# Reading a nanobody's interface with a TlpA reductase

The target is a TlpA family protein disulfide reductase from Spirosomataceae, possibly a single domain of it.

Target sequence: MKITRYKLFILLFYSGYFATDQQVKVIKYPALDKLINQTKDSVLVVNFWATWCKPCVEELPHFEKVSAQYKNKSVKVVLINLDAVADLNKKVKPFVAKNKLRATTIYLLDEPDYNSWIDKVSTDWSGSLPFTLIVSPENKSRKSFEQPLTQNQLETALKAFVQ

Starting nanobody: EVQLVESGGGLVQPGGSLTLSCAASGSTFGILLMAWYRQAPGKKRELVAGIFSNGGINYADSVKGRFTISRDNAKNSVYLQMNSLRAEDTAVYYCAVSGGYSLRPTHWGQGTLVTVSS

Predicted complex (target, then binder):
């Protein structure tokens, strides 16, 4: 009977579905808006990046580490990828796997008309990457960074929100 | 300093085709994104298509399958092949570039008019 072999494969796929917290899902701006404004009970760290953005890529380990450190706490770390949606499978997903981005939630934002939404995220944002936004629950307070962040800078900024 | 020169606009029948061209000159080091935007009378400027230096391509949903963007990095040029043109494609088309890691265009061309009319 082939059920045992297929059950093991199915369980590995379900374990891989738990690893879908490390999967890259495609979203549009309304989902991003809801995330930023309607996340309850958690401080949200939102980082905007692309695989072609060297300083973005260099800081990603800091966000992964912070997300792992705050696991099961009231902090969510979300990485918003801005590569072209056509590159999702050939560039973004392989990059996420190679760099072991397992502790963060990752979305690809399929909104290529950047001028249509950047100001809605933050009027202080010029549109340059990397960009990091930290918001309290339901966006009641916020702080943004239009620069790469070191591990210490990220932790310091986050501590101000969780205390 | 980057200068952008568009060409290829004109009058065309519905269902027809045009090719737009844009050449960048001057301080062209670091051009990451080349894009076409358009602005119809009374409307906001909107993205049509963009192409990154690494070959990544975005299209507006309204033009997907009808328009093709391409790029010649050696010539710092971007092209827009427009097929199956419709009246709603009538607009001034602008070439735009983004330098550094900016998502917003940092430089714009003067625009080229495309009119789709029977």
């Amino acid at each position: 009977m082939k059920i045992t072999r297929y059950k093991l494969f199915i369980l590995l796929f379900y374990s891989g579905y738990f690893a879908t917290d490390q999967q890259v899902k495609v979203i549009k701006y309304p989902a991003l808006d809801k995330l930023i404004n309607q996340t309850k009970d958690s401080v949200l760290v939102v980082n905007f990046w692309a695989t072609w953005c060297k300083p973005c890529v260099e800081e990603l380990p800091h966000f992964e580490k912070v997300s792992a450190q705050y696991k099961n706490k009231s902090v969510k770390v979300v990485l918003i990828n801005l590569d072209a949606v056509a590159d999702l499978n050939k560039k973004v997903k392989p990059f996420v796997a190679k760099n072991k981005l397992r502790a963060t939630t990752i979305y690809l934002l399929d909104e290529p008309d950047y001028n249509s939404w950047i100001d809605k995220v933050s009027t202080d944002w010029s549109g340059s990457l990397p960009f990091t936004l930290i918001v309290s629950p339901e966006n009641k307070s916020r702080k943004s960074f239009e620069q790469p962040l070191t591990q210490n800078q990220l932790e310091t900024a986050l501590k101000a929100f969780v205390q | 300093e980057v200068q952008l020169v568009e060409s290829g606009g004109g009058l065309v029948q519905p269902g027809g085709s045009l090719t737009l061209s844009c050449a960048a000159s001057g301080s062209t080091f670091g051009i990451l994104l080349m894009a076409w935007y358009r602005q119809a009378p009374g409307k906001k400027r909107e993205l049509v298509a963009g192409i990154f230096s690494n070959g990544g391509i975005n299209y507006a949903d309204s033009v997907k399958g009808r328009f093709t963007i391409s790029r010649d990095n050696a010539k710092n040029s971007v092209y827009l092949q427009m097929n199956s043109l419709r009246a709603e494609d009538t607009a001034v088309y602008y070439c735009a570039v983004s330098g550094g890691y900016s998502l917003r265009p940092t430089h714009w061309g003067q625009g080229t008019l495309v009119t789709v009319s029977s």

The site combines target loops carrying Trp52, Pro112, Asp113 and Trp125 to Leu129 with helical residues including Asp87, Lys91, Tyr114, Asn115, Ile118 and Asp119. Numbering runs sequentially along each chain, without an antibody scheme.

All structures and binding effects here are computed, and only experiments could confirm them. Each variant makes its swaps in the baseline, the best nanobody so far, initially the starting one.

## CDR3 and the CDR2 rim

Binder Tyr101 lies against target Trp52, Cys53, Pro55 and Leu129, while Leu103 fills a neighbouring hydrophobic patch. Should you expect Y101F/L103V to boost binding?

No, expect little change. Phe101 keeps tyrosine's contacts, and Val103 retains target Trp52, Tyr114 and Leu129 but loses Leu82, Ile118 and Trp125. The hydroxyl and leucine's extra reach appear dispensable.

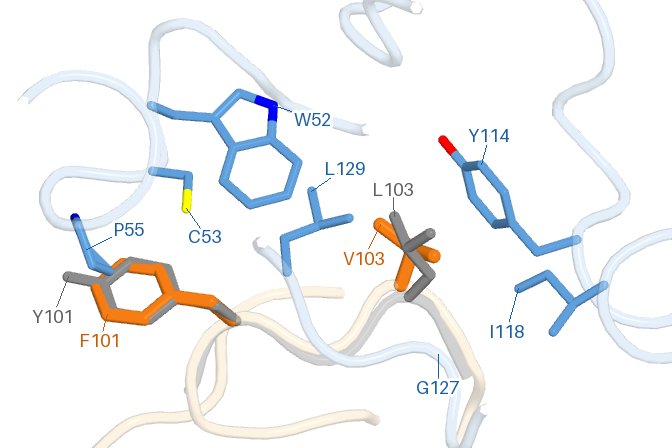
Y101F/L103V near target Trp52, Tyr114 and Leu129, with old side chains gray, new ones orange and target residues blue. Throughout, dashed lines are the polar contacts of just the one model drawn; only those that persist from model to model count as bonds in the text.

Binder Asn54 grazes target Trp52 and Lys91, and Gly56 grazes Asp87 and Lys91. True or false: N54S/G56S strengthens binding?

False; predicted binding is essentially unchanged. Ser56 hydrogen-bonds to target Asp87 and Lys91, perhaps merely replacing bonds to water.

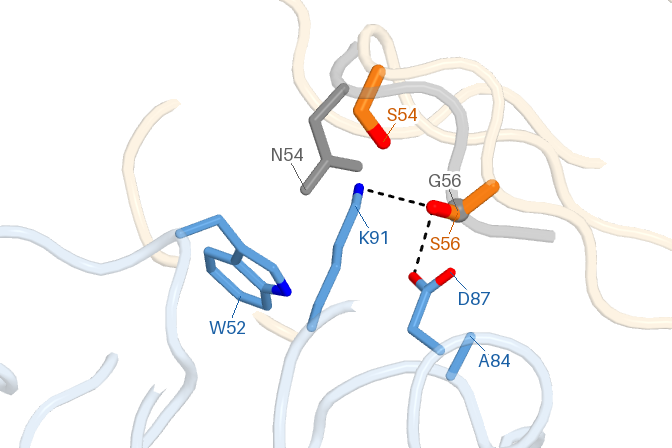
N54S/G56S beside target Trp52, Asp87 and Lys91.

Binder Tyr101 and Leu103 both touch target Trp52 and Leu129. Is binding preserved in Y101N/L103I?

Yes, essentially preserved in the model. Asn101 loses target Trp52, while Ile103 stays in the hydrophobic patch. Their backbone hydrogen bonds to target Leu129 and Gly127 survive, which may explain the tolerance.

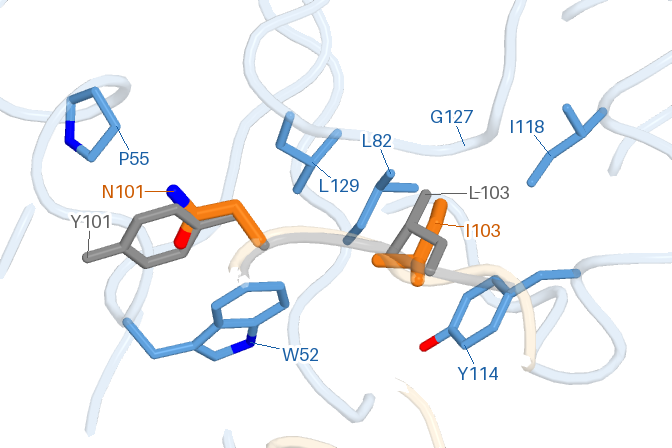
Y101N/L103I among target Trp52, Ile118, Gly127 and Leu129.

Binder Leu103 occupies that patch, while Arg104 forms a salt bridge with target Asp119 and hydrogen bonds to Asn115 and Ser126. Does L103T/R104K at least match the baseline?

No, it is predicted to fall far short. No reliable bound arrangement emerges, so contacts cannot explain why. Polar threonine may suit the greasy patch poorly, but neither swap is isolated.

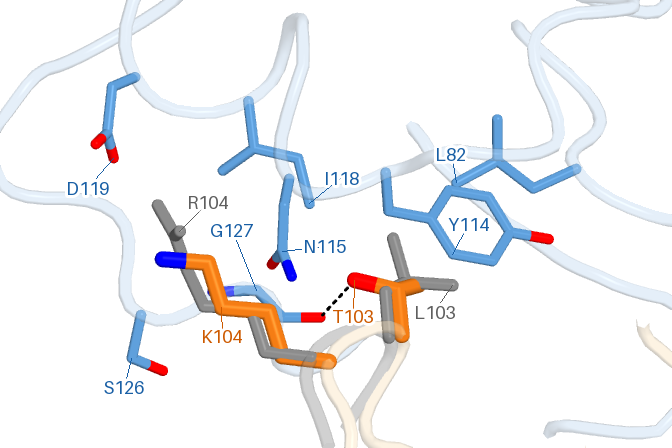
L103T/R104K with target Tyr114, Ile118 and Asp119.

Binder Gly56 skims target Asp87 and Lys91, and Arg104 pairs with target Asp119. What verdict would you give G56W/R104N?

Unfavourable; computed binding drops sharply. Trp56 reaches target Asp83, Ala84 and Asp87, but the salt bridge disappears and binder Leu47 loses its hydrogen bond to target Asp113. Lost charge and added bulk could both contribute.

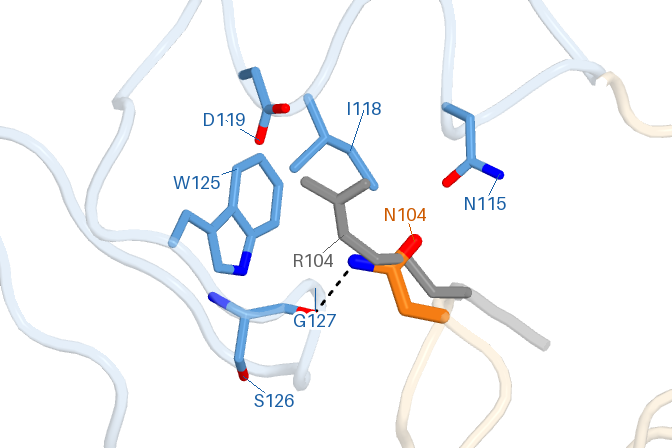
R104N near target Asn115, Asp119 and Ser126.

Binder Phe52 rests on target Trp52, while Gly56 makes only glancing contact. Should you expect F52E/G56H to boost binding?

No, expect a steep decline. Glu52 scarcely reaches the target tryptophan, His56 meets target Ala84, and binder Leu47 lets go of target Pro112 and Asp113. A carboxylate is probably a poor substitute for aromatic packing.

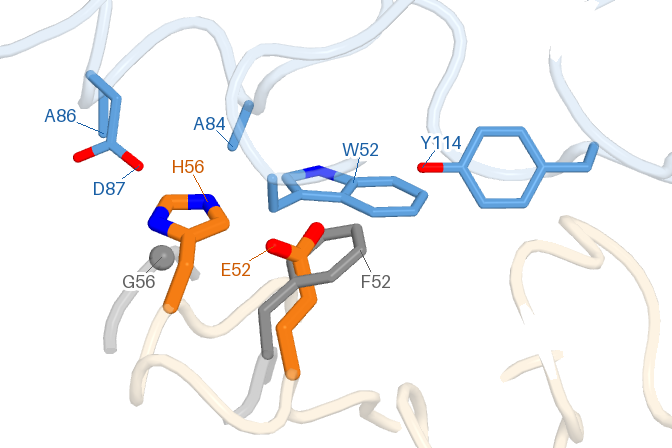
F52E/G56H beside target Trp52, Ala84 and Tyr114.

## Around the target's Ser126 to Leu129 loop

Binder Tyr101 covers target Trp52 and Pro55, and Arg104 bridges to target Asp119. True or false: Y101S/R104K strengthens binding?

False; modelled binding stays about level. Ser101 trades ring packing for a hydrogen bond to target Ser128, and Lys104 keeps the salt bridge. In this setting, lysine's positive charge seems sufficient.

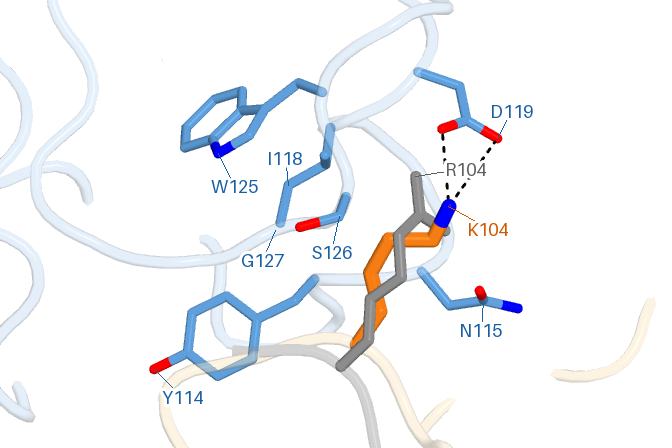
R104K near target Ile118, Asp119 and Gly127.

Binder Gly56 brushes target Asp87 and Lys91, while Tyr101 leans on target Trp52 and Pro55. Is binding preserved in G56H/Y101Q?

No, predicted binding is reduced. His56 hydrogen-bonds to target Asp87 and Lys91, while Gln101 keeps only its backbone bond. Losing the ring was tolerated before, so histidine is a suspect, though the contacts leave the cause unclear.

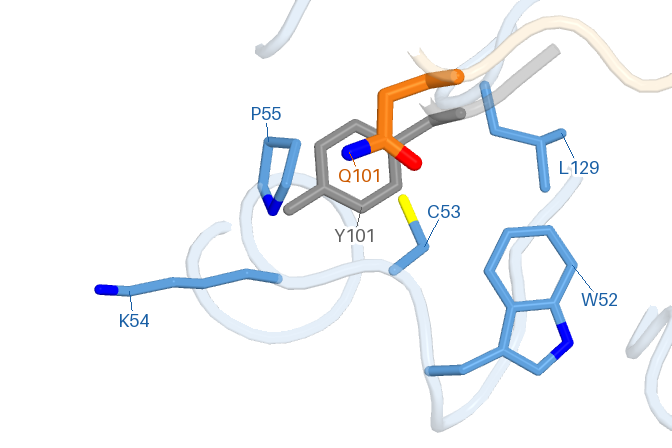
Y101Q beside target Trp52, Pro55 and Leu129.

Binder Ile57 lightly contacts target Ala84 and Ala86, and Tyr101 both packs and bonds with target Leu129. Is I57V/Y101S at least as good as the baseline?

Yes, it is predicted to match it. Val57 remains peripheral and Ser101 keeps the backbone bond, again suggesting that the ring is optional.

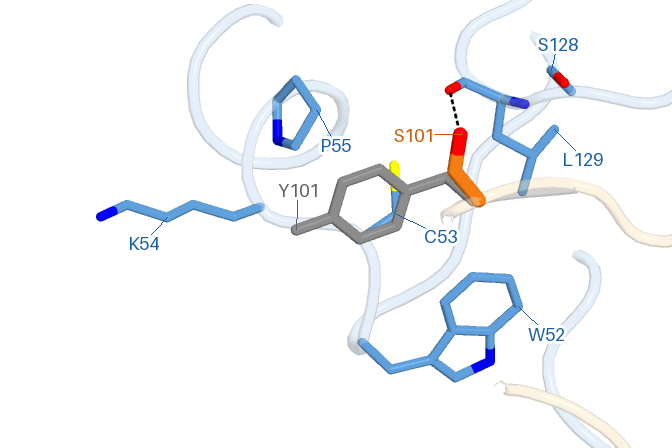
Y101S with target Trp52, Ser128 and Leu129.

## The target's Tyr114 to Asp119 face

Binder Leu33 just reaches target Tyr114, while Leu103 nestles among target Trp52, Tyr114 and Ile118. What verdict would you give L33D/L103K?

Unfavourable; predicted binding plunges. The model cannot place the nanobody with confidence. A plausible cause is the cost of stripping water from charged groups against a hydrophobic surface.

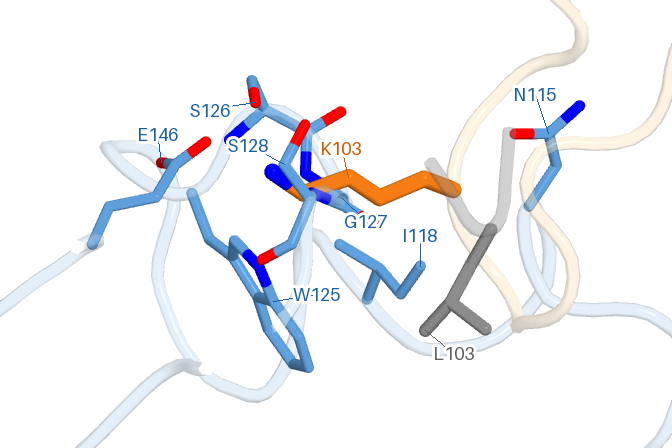
L103K, laid onto the baseline's pose, near target Ile118, Trp125 and Gly127.

Binder Phe52 touches target Trp52, and Arg104 holds target Asp119. Should you expect F52W/R104N to boost binding?

No, expect a large decline. The new tryptophan contacts target Trp52 and Tyr114, but Asn104 retains only a bond to the backbone of target Ser126. Extra aromatic contact apparently cannot replace the salt bridge, and the larger ring may carry its own cost.

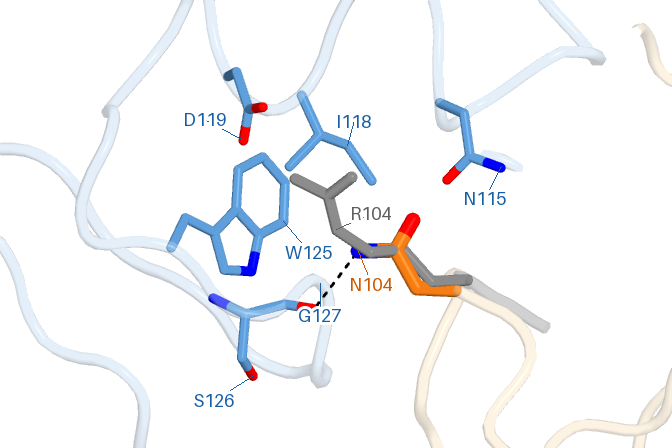
R104N beside target Ile118, Asp119 and Ser126.

Binder Asn54 skims target Trp52 and Lys91, and Ser102 skims Gly127 and Ser128. True or false: N54D/S102R strengthens binding?

False; computed binding hardly moves. Asp54 pairs with target Lys91 but approaches the like-charged Asp87. Arg102 bonds to the backbone of target Ser126 as binder Arg104 releases it, so gains and losses may cancel.

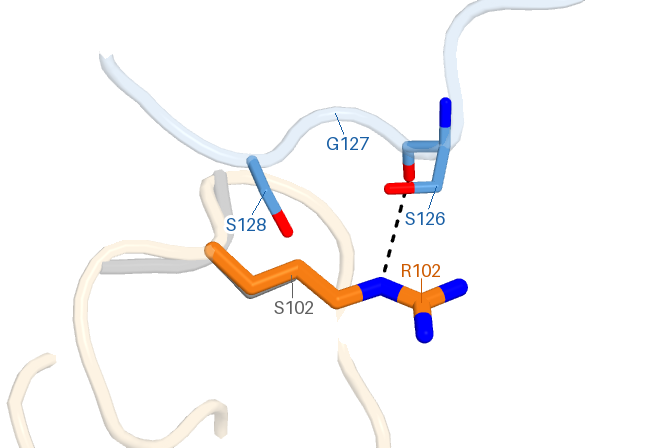
S102R alongside target Ser126, Gly127 and Ser128.

Binder Tyr59 grazes target Pro112, and Arg104 engages target Asn115, Asp119 and Ser126. Is binding preserved in Y59S/R104K?

No, it is reduced in the model. Lys104 keeps the salt bridge without arginine's hydrogen bonds, and Ser59 makes no lasting contact. Lysine was tolerated earlier, so Tyr59 may support the binder's own loop, though nothing isolates that effect.

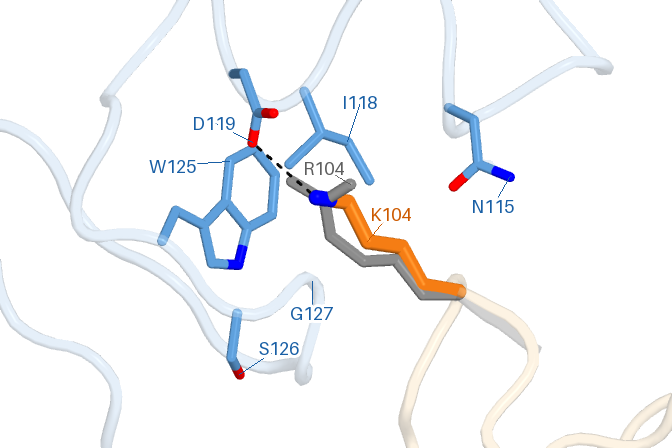
R104K among target Asn115, Ile118 and Asp119.

Binder Ser102 brushes target Gly127 and Ser128, while Arg104 pairs with target Asp119. You need something as good as the baseline; does S102G/R104P clear that bar?

No, the prediction falls far short. The nanobody docks differently, and neither new residue holds a stable contact. Besides removing the charge, flexible glycine and rigid proline may together reshape CDR3.

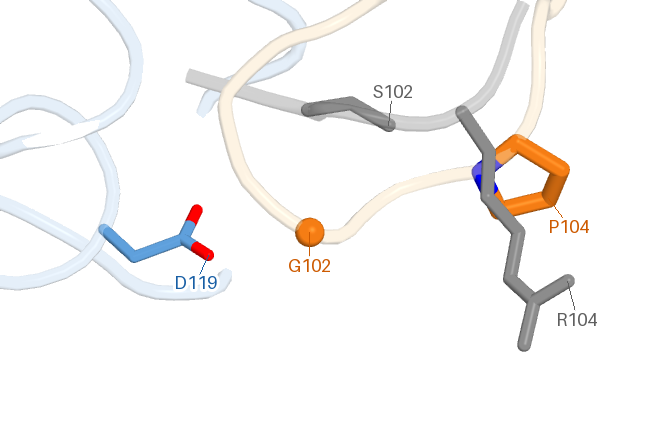
S102G/R104P near target Asp119, with the baseline binder laid onto the new pose.

Binder Leu33 lightly touches target Tyr114, and Arg104 spans target Asn115, Ile118 and Asp119. What verdict would you give L33V/R104N?

Unfavourable; modelled binding goes down. Val33 loses touch with the target, and Asn104 keeps only its bond to target Ser126. Every Asn104 variant fares poorly, pointing to the missing salt bridge.

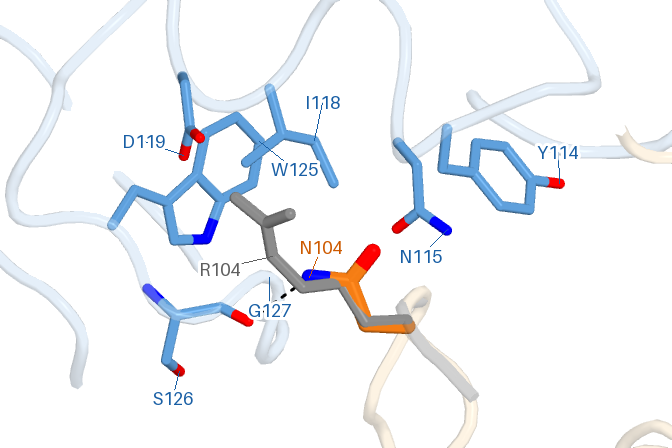
R104N with target Tyr114, Asp119 and Ser126.

## CDR2 and CDR3 around the target's Tyr114

Binder Asn58 sits on target Ala84 and Pro112, and Leu103 fills the hydrophobic patch. Should you expect N58L/L103V to boost binding?

Yes, a boost is predicted, and this variant becomes the baseline. Leu58 adds target Tyr114 to its contacts, while Val103 keeps target Trp52, Tyr114 and the Gly127 backbone bond. Valine appeared earlier in a neutral pair, so nonpolar packing by Leu58 is a plausible but unisolated cause.

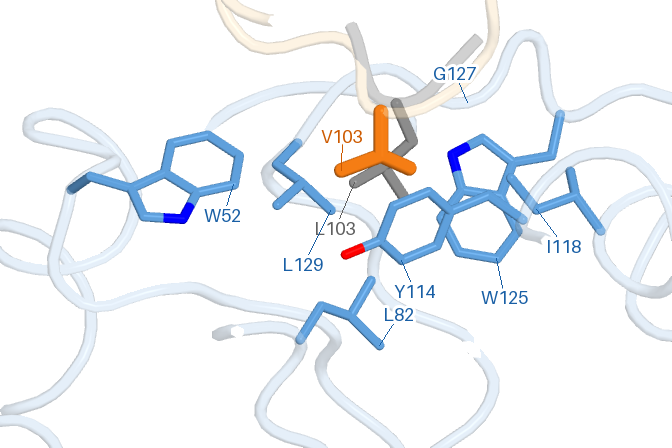
L103V among target Trp52, Tyr114 and Gly127.

Binder Phe52 now lies against target Trp52 and Tyr114, while Tyr59 skims target Pro112. True or false: F52E/Y59F strengthens binding?

False; predicted binding gets weaker. Glu52 hydrogen-bonds to target Trp52 but sits near the negative Asp87, and binder Leu58 loses target Tyr114. Phe59 remains peripheral. Both glutamate variants decline, suggesting that an acid suits position 52 poorly.

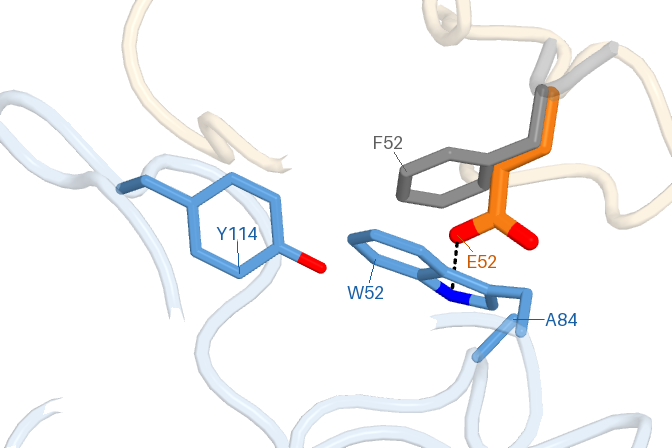
F52E beside target Trp52, Ala84 and Tyr114.

Binder Ser102 brushes target Ser126 to Ser128, and Pro105 has no consistent target partner. Is binding preserved in S102T/P105L?

Preserved and improved in the model, so both swaps are kept. Thr102 settles against target Gly127 and Ser128. Leu105 packs against target Asn115 and makes a backbone hydrogen bond to it, as binder Arg104 gives up its own bond there. Binder Tyr37 also engages target Asp113. Threonine's added methyl and the backbone NH freed by replacing proline may both help.

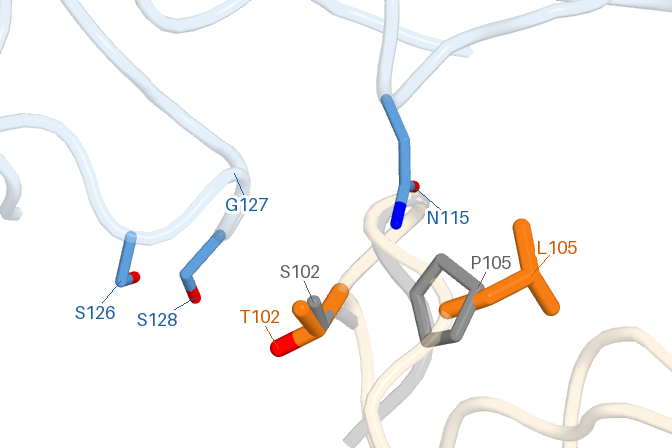
S102T/P105L near target Asn115, Gly127 and Ser128.

## The whole interface

The best design carries N58L/S102T/L103V/P105L. It is predicted to bind far better than the start, with a confidently modelled interface.

Final sequence: EVQLVESGGGLVQPGGSLTLSCAASGSTFGILLMAWYRQAPGKKRELVAGIFSNGGILYADSVKGRFTISRDNAKNSVYLQMNSLRAEDTAVYYCAVSGGYTVRLTHWGQGTLVTVSS

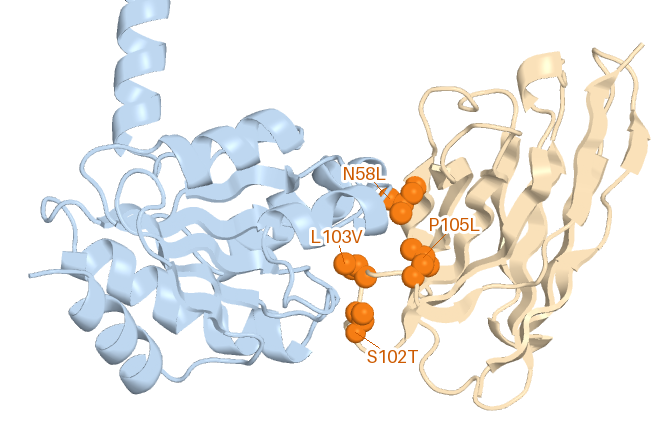
The final complex, with the target pale blue, the binder pale orange and side chains that differ from the start as orange spheres.

The predictions favour nonpolar cover for target Trp52 and Tyr114, supplied by binder Leu32, Leu33, Phe52, Leu58 and an aliphatic residue at 103. They favour a positive charge at binder 104, most reliably arginine, facing target Asp119. Binder positions 101 and 103 pair their backbones with target Leu129 and Gly127, and 101 accepts several side chains. Thr102 and Leu105 together extend CDR3's contact, while framework Tyr37 and Leu47 hold target Asp113.

On the binder, the predictions argue against asparagine or proline at 104, polar or charged residues at 103, acids at 33 or 52, and bulky rings at 56. Each of these warnings rests on paired swaps, so blame for any single residue remains an inference.